Side-chain replacements in a nanobody directed at a DUF2911 domain-containing protein

The target was a DUF2911 domain-containing protein. Its site consisted mainly of loops presenting a mixture of hydrophobic, polar and charged groups.

Target sequence: MKTLARCTLLALAFATALPAIAQDAPMTDHGKSVNGKPLASPAATAEATLDGKTITIKYNSPRMRGRKIMGDLVPYGKEWRTGANPATILITPVDLKIGDLTVPAGTYTLFTLPSAGEWQFIVSKKTGEWGIPYPAGSDFGRTPMMKRELSSPLEDMTIAFEHTEGNKTQLHVKWETTDVYVPVVAQ

Starting nanobody (VHH) sequence: QVQLVESGGGLVQAGGSLRLSCAASGFTISGYVQAWYRQAPGKEREWVAAIYGSGGNTRYADSVKGRFTISRDNAKNTVYLQMNSLKPEDTAVYYCNVIDPLDDFGKIKYWGQGTQVTVSA

Predicted structure:
Amino acid sequence: MKTLARCTLLALAFATALPAIAQDAPMTDHGKSVNGKPLASPAATAEATLDGKTITIKYNSPRMRGRKIMGDLVPYGKEWRTGANPATILITPVDLKIGDLTVPAGTYTLFTLPSAGEWQFIVSKKTGEWGIPYPAGSDFGRTPMMKRELSSPLEDMTIAFEHTEGNKTQLHVKWETTDVYVPVVAQ
Amino acid sequence: QVQLVESGGGLVQAGGSLRLSCAASGFTISGYVQAWYRQAPGKEREWVAAIYGSGGNTRYADSVKGRFTISRDNAKNTVYLQMNSLKPEDTAVYYCNVIDPLDDFGKIKYWGQGTQVTVSA
Repeated sequence: MKTLARCTLLALAFATALPAIAQDAPMTDHGKSVNGKPLASPAATAEATLDGKTITIKYNSPRMRGRKIMGDLVPYGKEWRTGANPATILITPVDLKIGDLTVPAGTYTLFTLPSAGEWQFIVSKKTGEWGIPYPAGSDFGRTPMMKRELSSPLEDMTIAFEHTEGNKTQLHVKWETTDVYVPVVAQ
Repeated sequence: QVQLVESGGGLVQAGGSLRLSCAASGFTISGYVQAWYRQAPGKEREWVAAIYGSGGNTRYADSVKGRFTISRDNAKNTVYLQMNSLKPEDTAVYYCNVIDPLDDFGKIKYWGQGTQVTVSA
């Protein structure tokens, strides 16, 4: 095999948090370790129960680690798999109204389009994806997100459901000082 | 489609300078780590320099510190390696690569085809 494949983590030196190049290439498993080490971006799950039906988001949660995030690590104007490692998964047992989208029950990949201004929430029908390259042509739809600034930087990227009441909630994506969200209503 | 193209290599006398370029197409280099590696005949590929972050944070292998400078131009989607005070031991094929810093598994890693640098005594 390639004697050159030993571009070791140690040889890079500048981002000691970056893992060694793994020989196993998991595509869809948010919970696995790499080479016996914990993931730098651990698996996470967000859930909301809307009138007895549970909506689930599965993702990997990256950390800032002293890096500038918005507009840099997460470029503006480029579709982002909204997390680390395999793309973020949305699972819903019921039809949802997400912003202005009516999204049938099912499993989808969640992307966002980061912006210095208004972000877009993107529902993709292409599942089981890493999310790079972006699976263009597979969009179910996009809807604008609201944005607010957090009072202090959030080290861990966090997807959360907030203000859940009955069949309604807000789906939030937070990292650094950015909090973007959309209303979600079970149908 | 993703492509990295190195250029700027050539033959130069010891003490001379070269500037390597790595032009990216099919993706935007902002948000990634860019690095230069080199491989001499019969040797393993070794890391040379890296650049990351919005402020252009840089790191260098000890063998090139003070002589080489990595830089990038995000508007041109291009990363550079300025090589000064070249020595015969700098003779190698130079490769650029791009690594996704949100990827624990190394799934997203792109390499160019390389550019030859030859430093004569």

All structures and binding effects described here were computed rather than measured. Residues are numbered sequentially along each chain, not by an antibody convention.

In the starting model, the binder's third hypervariable loop, CDR3, supplied most contacts, notably with target Arg81, Asn85 and Trp130, while CDR2 met target Asp72. Each design was built on and compared with the reference, the best sequence up to that point.

(1) The Y52F+S54R+D104Y variant's predicted engagement with the target faded sharply. In the reference, CDR2 Tyr52 lay against target Phe14 and Ser54 hydrogen-bonded to target Asp72, while CDR3 Asp104 bonded to target Asn85 and the backbone of Ala40 and Ser41. The variant could not be placed reliably, and the loss could not be assigned to one replacement.

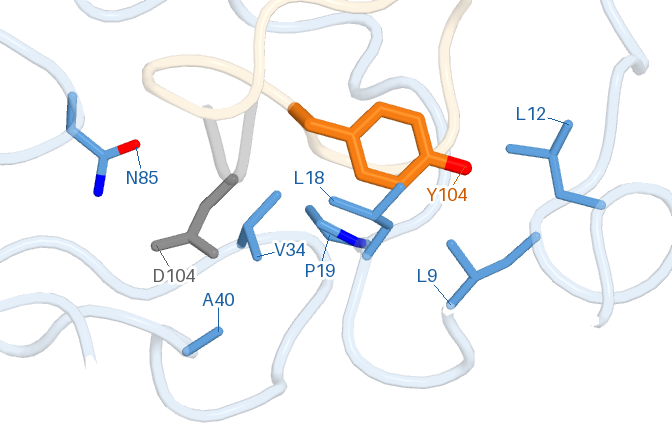
D104Y laid onto the reference pose, with the old side chain gray, the new one orange and target residues, including Val34, Ala40 and Asn85, blue. Throughout, dashed lines are the polar contacts of just the one model drawn; the text counts only contacts that most of the models share.

(2) Against the reference, G31H+D104I+I108M lost on predicted affinity. CDR1 Gly31 had only grazed the target, whereas CDR3 Ile108 had rested on target Trp130 and Ile132. No dependable pose emerged. Isoleucine cannot form the side-chain hydrogen bonds of binder Asp104, a plausible cause, although the other replacements may have contributed.

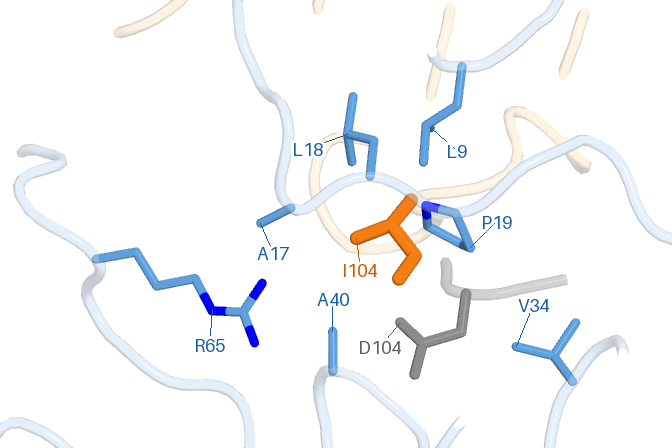
D104I laid onto the reference pose, near target Val34, Ala40 and Arg65.

(3) I99Y was predicted to help binding. CDR3 Ile99 had brushed target Leu12, and the tyrosine found no stable partner. The binder shifted, and its Asn57 took over from Ser54 in hydrogen-bonding to target Asp72. Direct contacts did not explain the gain, which may have been indirect. This design became the reference.

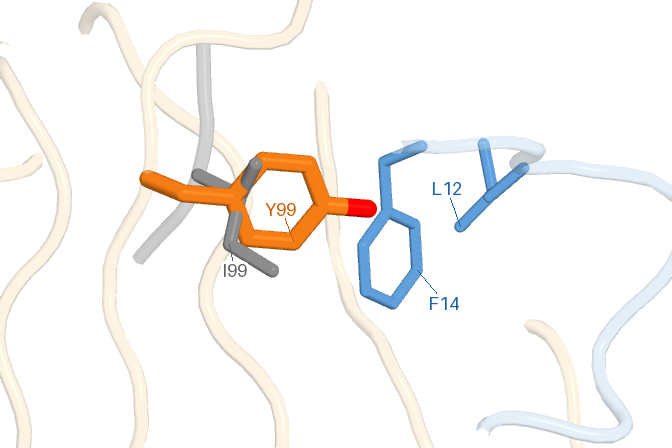
I99Y with target Leu12 and Phe14.

(4) With Y52D+R59T+Y99G, modelled engagement fell steeply. Binder Tyr52 had skimmed target Asp72, and none of the new residues held a persistent contact. The pose moved, adding a bond from the binder's Pro101 backbone to target Arg67. The contacts left the loss unexplained, though a flexible glycine at position 99 might have loosened CDR3.

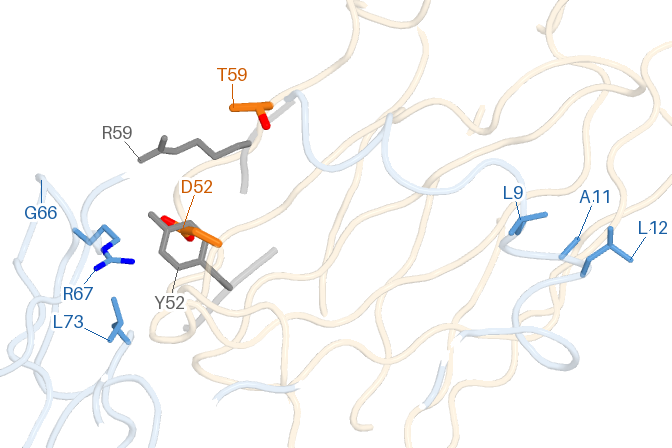
Y52D+R59T with target Leu12, Arg67 and Leu73.

(5) Against the reference, Y52I+G55Q+F105Y won on predicted affinity. Binder Gln55 packed against target Asp72 and bonded to it through its own backbone, where glycine had scarcely made contact. In the shifted pose, binder Ser54 also bonded to the Asp72 backbone. Binder Ile52 remained peripheral, and Tyr105 kept the phenylalanine's partners. A closer CDR2 fit was a plausible explanation, but no replacement was isolated. All three were carried forward.

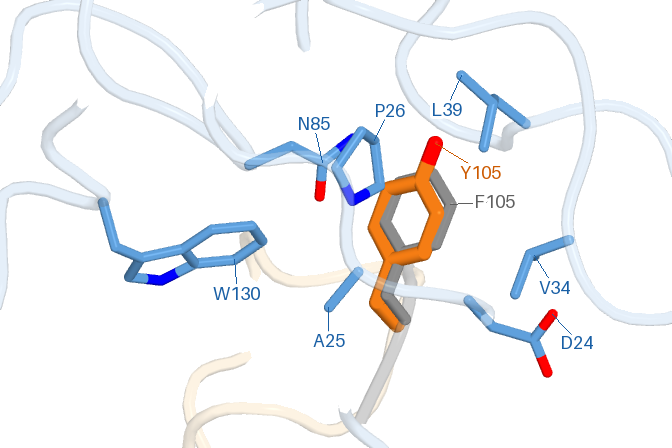
F105Y with target Ala25, Pro26, Val34, Leu39, Asn85 and Trp130.

(6) I108K was predicted to hurt binding severely. Binder Ile108 had packed against target Trp130 and Ile132. Lysine retained the Trp130 contact but exchanged packing on Ile132 for a hydrogen bond to its backbone, and binder Tyr32 and Ser54 lost hydrogen bonds elsewhere. This hydrophobic patch apparently suited a branched, nonpolar side chain better than a charged one.

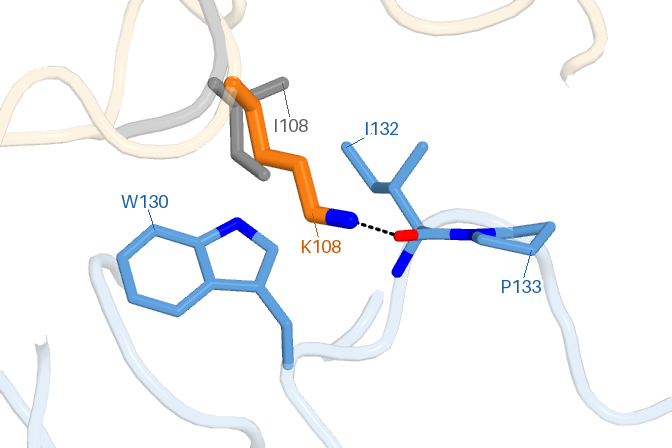
I108K with target Trp130, Ile132 and Pro133, the reference binder laid onto the new pose.

(7) The D100E variant's computed engagement weakened greatly. CDR3 Asp100 had formed a salt bridge with target Arg81, and the variant gave no reliable pose. Glutamate keeps the charge but adds a methylene group, suggesting that this position depended on side-chain length.

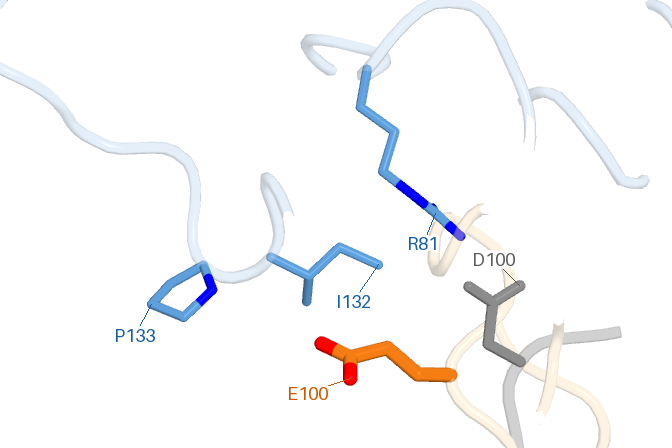
D100E laid onto the reference pose, near target Arg81, Ile132 and Pro133.

(8) Against the reference, D104V lost heavily on predicted affinity. The binder could no longer be positioned with confidence. Its Asp104 had hydrogen-bonded to target Ala40, Ser41 and Asn85, and valine, though similar in size, has no side-chain acceptor. This single replacement supported the inference that those bonds mattered, consistent with designs 1 and 2.

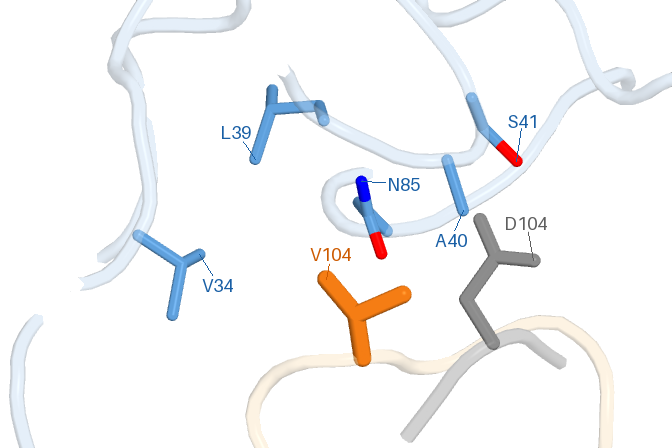
D104V with target Leu39, Ala40, Ser41 and Asn85.

(9) L102F appeared to help binding in the model. CDR3 Leu102 had sat against target Pro62, Ala84 and Trp175. Phenylalanine kept these contacts, added target Leu73 and preserved the main-chain hydrogen bonds to target Arg81 and Asn85. The ring probably filled this hydrophobic pocket more completely. This design became the reference.

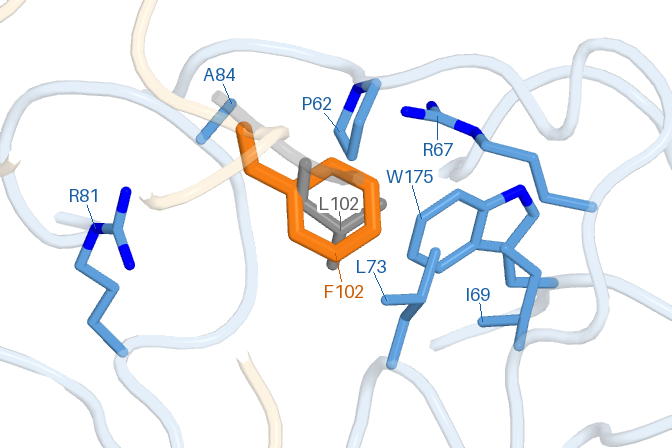
L102F with target Pro62, Leu73, Ala84 and Trp175.

(10) The S30E variant's predicted engagement remained about steady. CDR1 Ser30 had only just reached target Lys78, and glutamate made no lasting contact despite its complementary charge. The position seemed to contribute little, and the replacement was not retained.

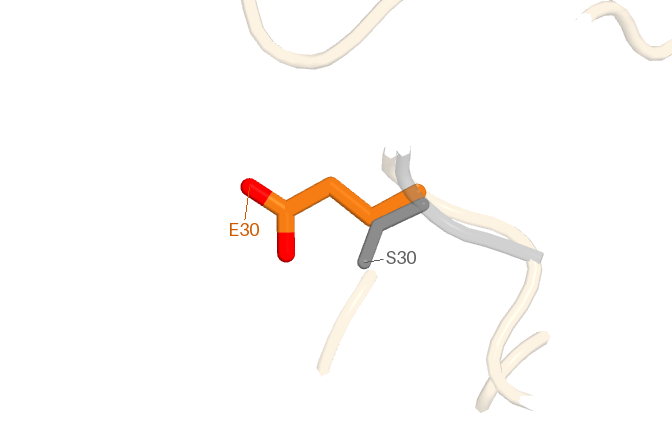
S30E, with no target residue close enough to be drawn.

(11) Against the reference, Y105T lost on modelled affinity. CDR3 Tyr105 had spanned target Ala25, Pro26, Val34, Leu39, Asn85 and Trp130. Threonine reached only Val34 and Trp130, and the pose shifted. A short side chain was probably unable to cover this broad surface.

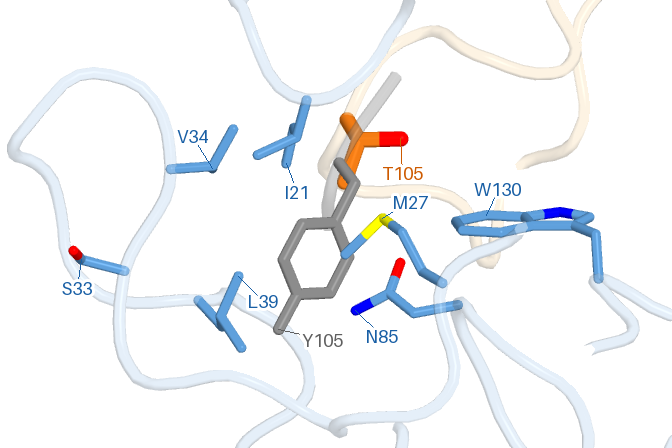
Y105T with target Val34, Leu39, Asn85 and Trp130.

(12) Y105N was predicted to hurt binding. Like threonine, asparagine kept only target Val34 and Trp130, and in both designs binder Lys107 left target Ala25 as the pose moved. Together, the results suggested that a small polar group could not substitute for an aromatic ring here.

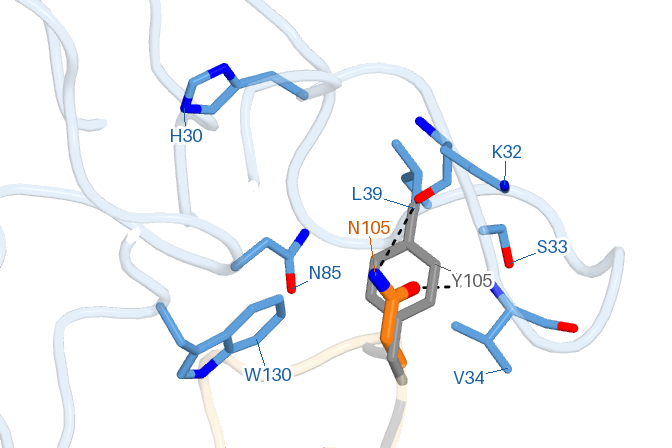
Y105N with target Ser33, Val34, Leu39 and Trp130.

(13) With I52Y+S54N+Q55G, predicted engagement dropped sharply. Binder Tyr52 gained packing against target Arg67 and Leu73. However, positions 54 and 55 lost their hydrogen bonds to the target backbone at Gly71 and Asp72, along with some packing. Those interactions may have outweighed the added aromatic contact, although the replacements were not tested separately.

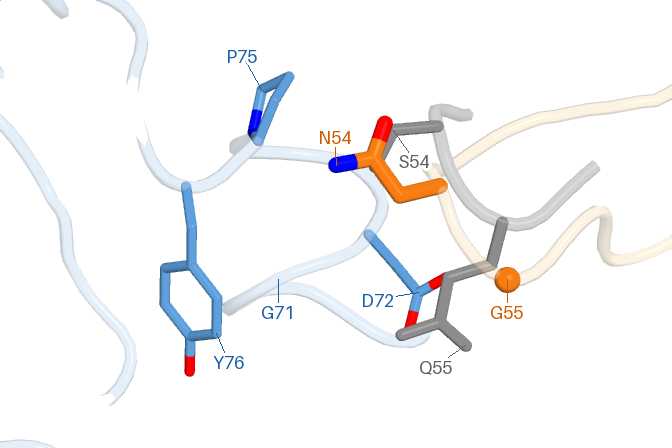
S54N+Q55G with target Gly71, Asp72, Pro75 and Tyr76.

(14) Against the reference, N57W+P101L+F102W lost by a wide margin on computed affinity. Binder Asn57 had bonded to target Asp72, while Pro101 and Phe102 had both contacted target Leu73. No trustworthy pose was obtained. A lost hydrogen bond, a less rigid CDR3 and an overfilled pocket were all possible causes.

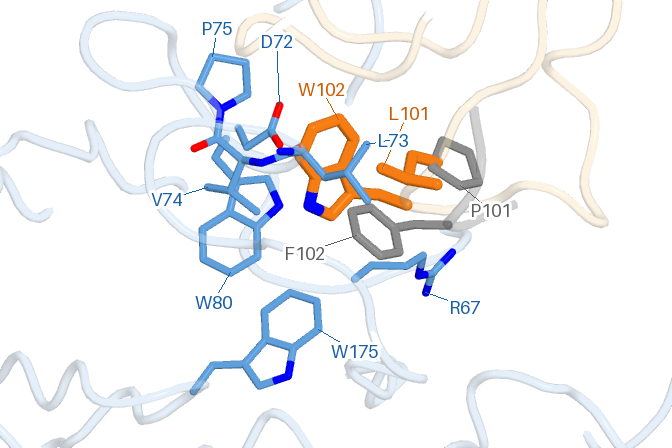
P101L+F102W laid onto the reference pose, near target Leu73, Trp80 and Trp175.

(15) S54R appeared roughly neutral for predicted binding. Arginine lost the serine's side-chain bonds to the target backbone but kept its main-chain bonds to target Asp72 and its packing on Asp72 and Pro75. The hydroxyl thus seemed dispensable in this setting, making its removal an unlikely sole cause of the loss in design 13. The reference was unchanged.

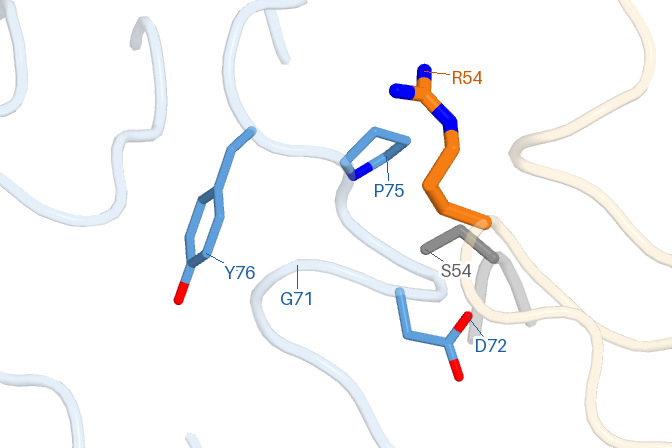
S54R with target Gly71, Asp72, Pro75 and Tyr76.

(16) The G53H variant's modelled engagement faded. CDR2 Gly53 had made only glancing contact, whereas histidine pressed against target Arg67, Lys68, Asp72 and Leu73 and bonded to the Lys68 backbone. The binder shifted, its Ser54 lost bonds to target Gly71 and Asp72, and its Tyr32 left target Ile132. The added bulk probably displaced a better arrangement, and glycine was retained.

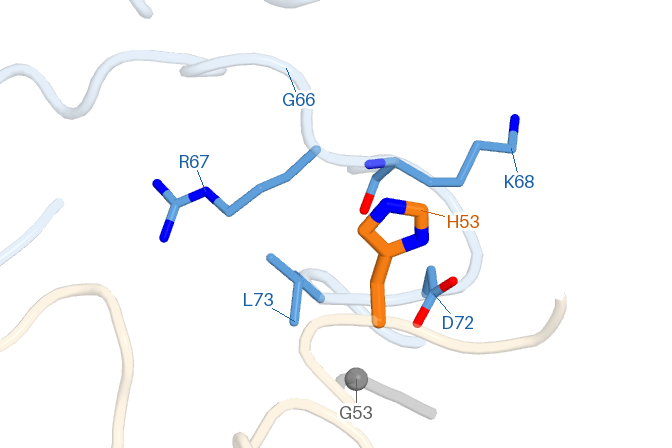
G53H with target Arg67, Lys68, Asp72 and Leu73.

The best sequence overall was design 9, which carried Y52I+G55Q+I99Y+L102F+F105Y. It was predicted to bind far better than the starting nanobody, and its interface was modelled with confidence.

Final sequence: QVQLVESGGGLVQAGGSLRLSCAASGFTISGYVQAWYRQAPGKEREWVAAIIGSQGNTRYADSVKGRFTISRDNAKNTVYLQMNSLKPEDTAVYYCNVYDPFDDYGKIKYWGQGTQVTVSA

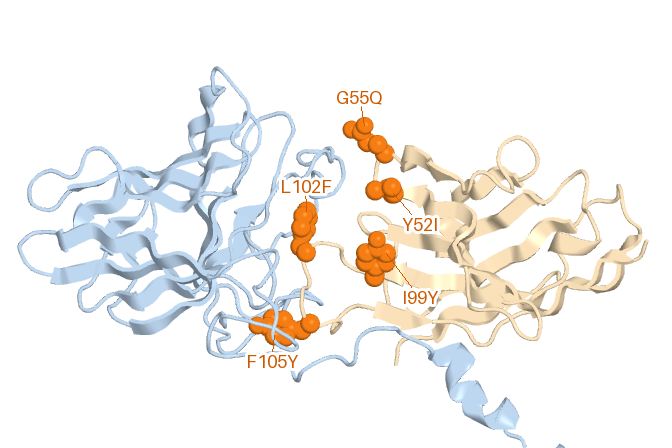
The final complex, with the target pale blue, the binder pale orange and side chains that differ from the start as orange spheres.

Overall, the predictions favored a binder anchored by CDR3. Its polar anchors were Asp100, paired with target Arg81, and Asp104, bonded to target Ala40, Ser41 and Asn85. The preferred packing came from phenylalanine at binder position 102 beside target Trp175, an aromatic ring at 105, and nonpolar isoleucine at 108 against target Trp130 and Ile132. Tyrosine was favored at 99 despite lacking a stable contact. CDR2 did best close to target Gly71 and Asp72, with glycine at 53, serine or arginine at 54, and Gln55 and Asn57 supplying hydrogen bonds, although these last two were never tested alone.

The predictions disfavored lengthening binder Asp100, making position 104 hydrophobic, shrinking 105, placing lysine at 108 and adding bulk at 53. Extra contact was favorable at 102, where the existing hydrogen bonds survived, but not in CDR2 designs that gave up bonds to the target backbone.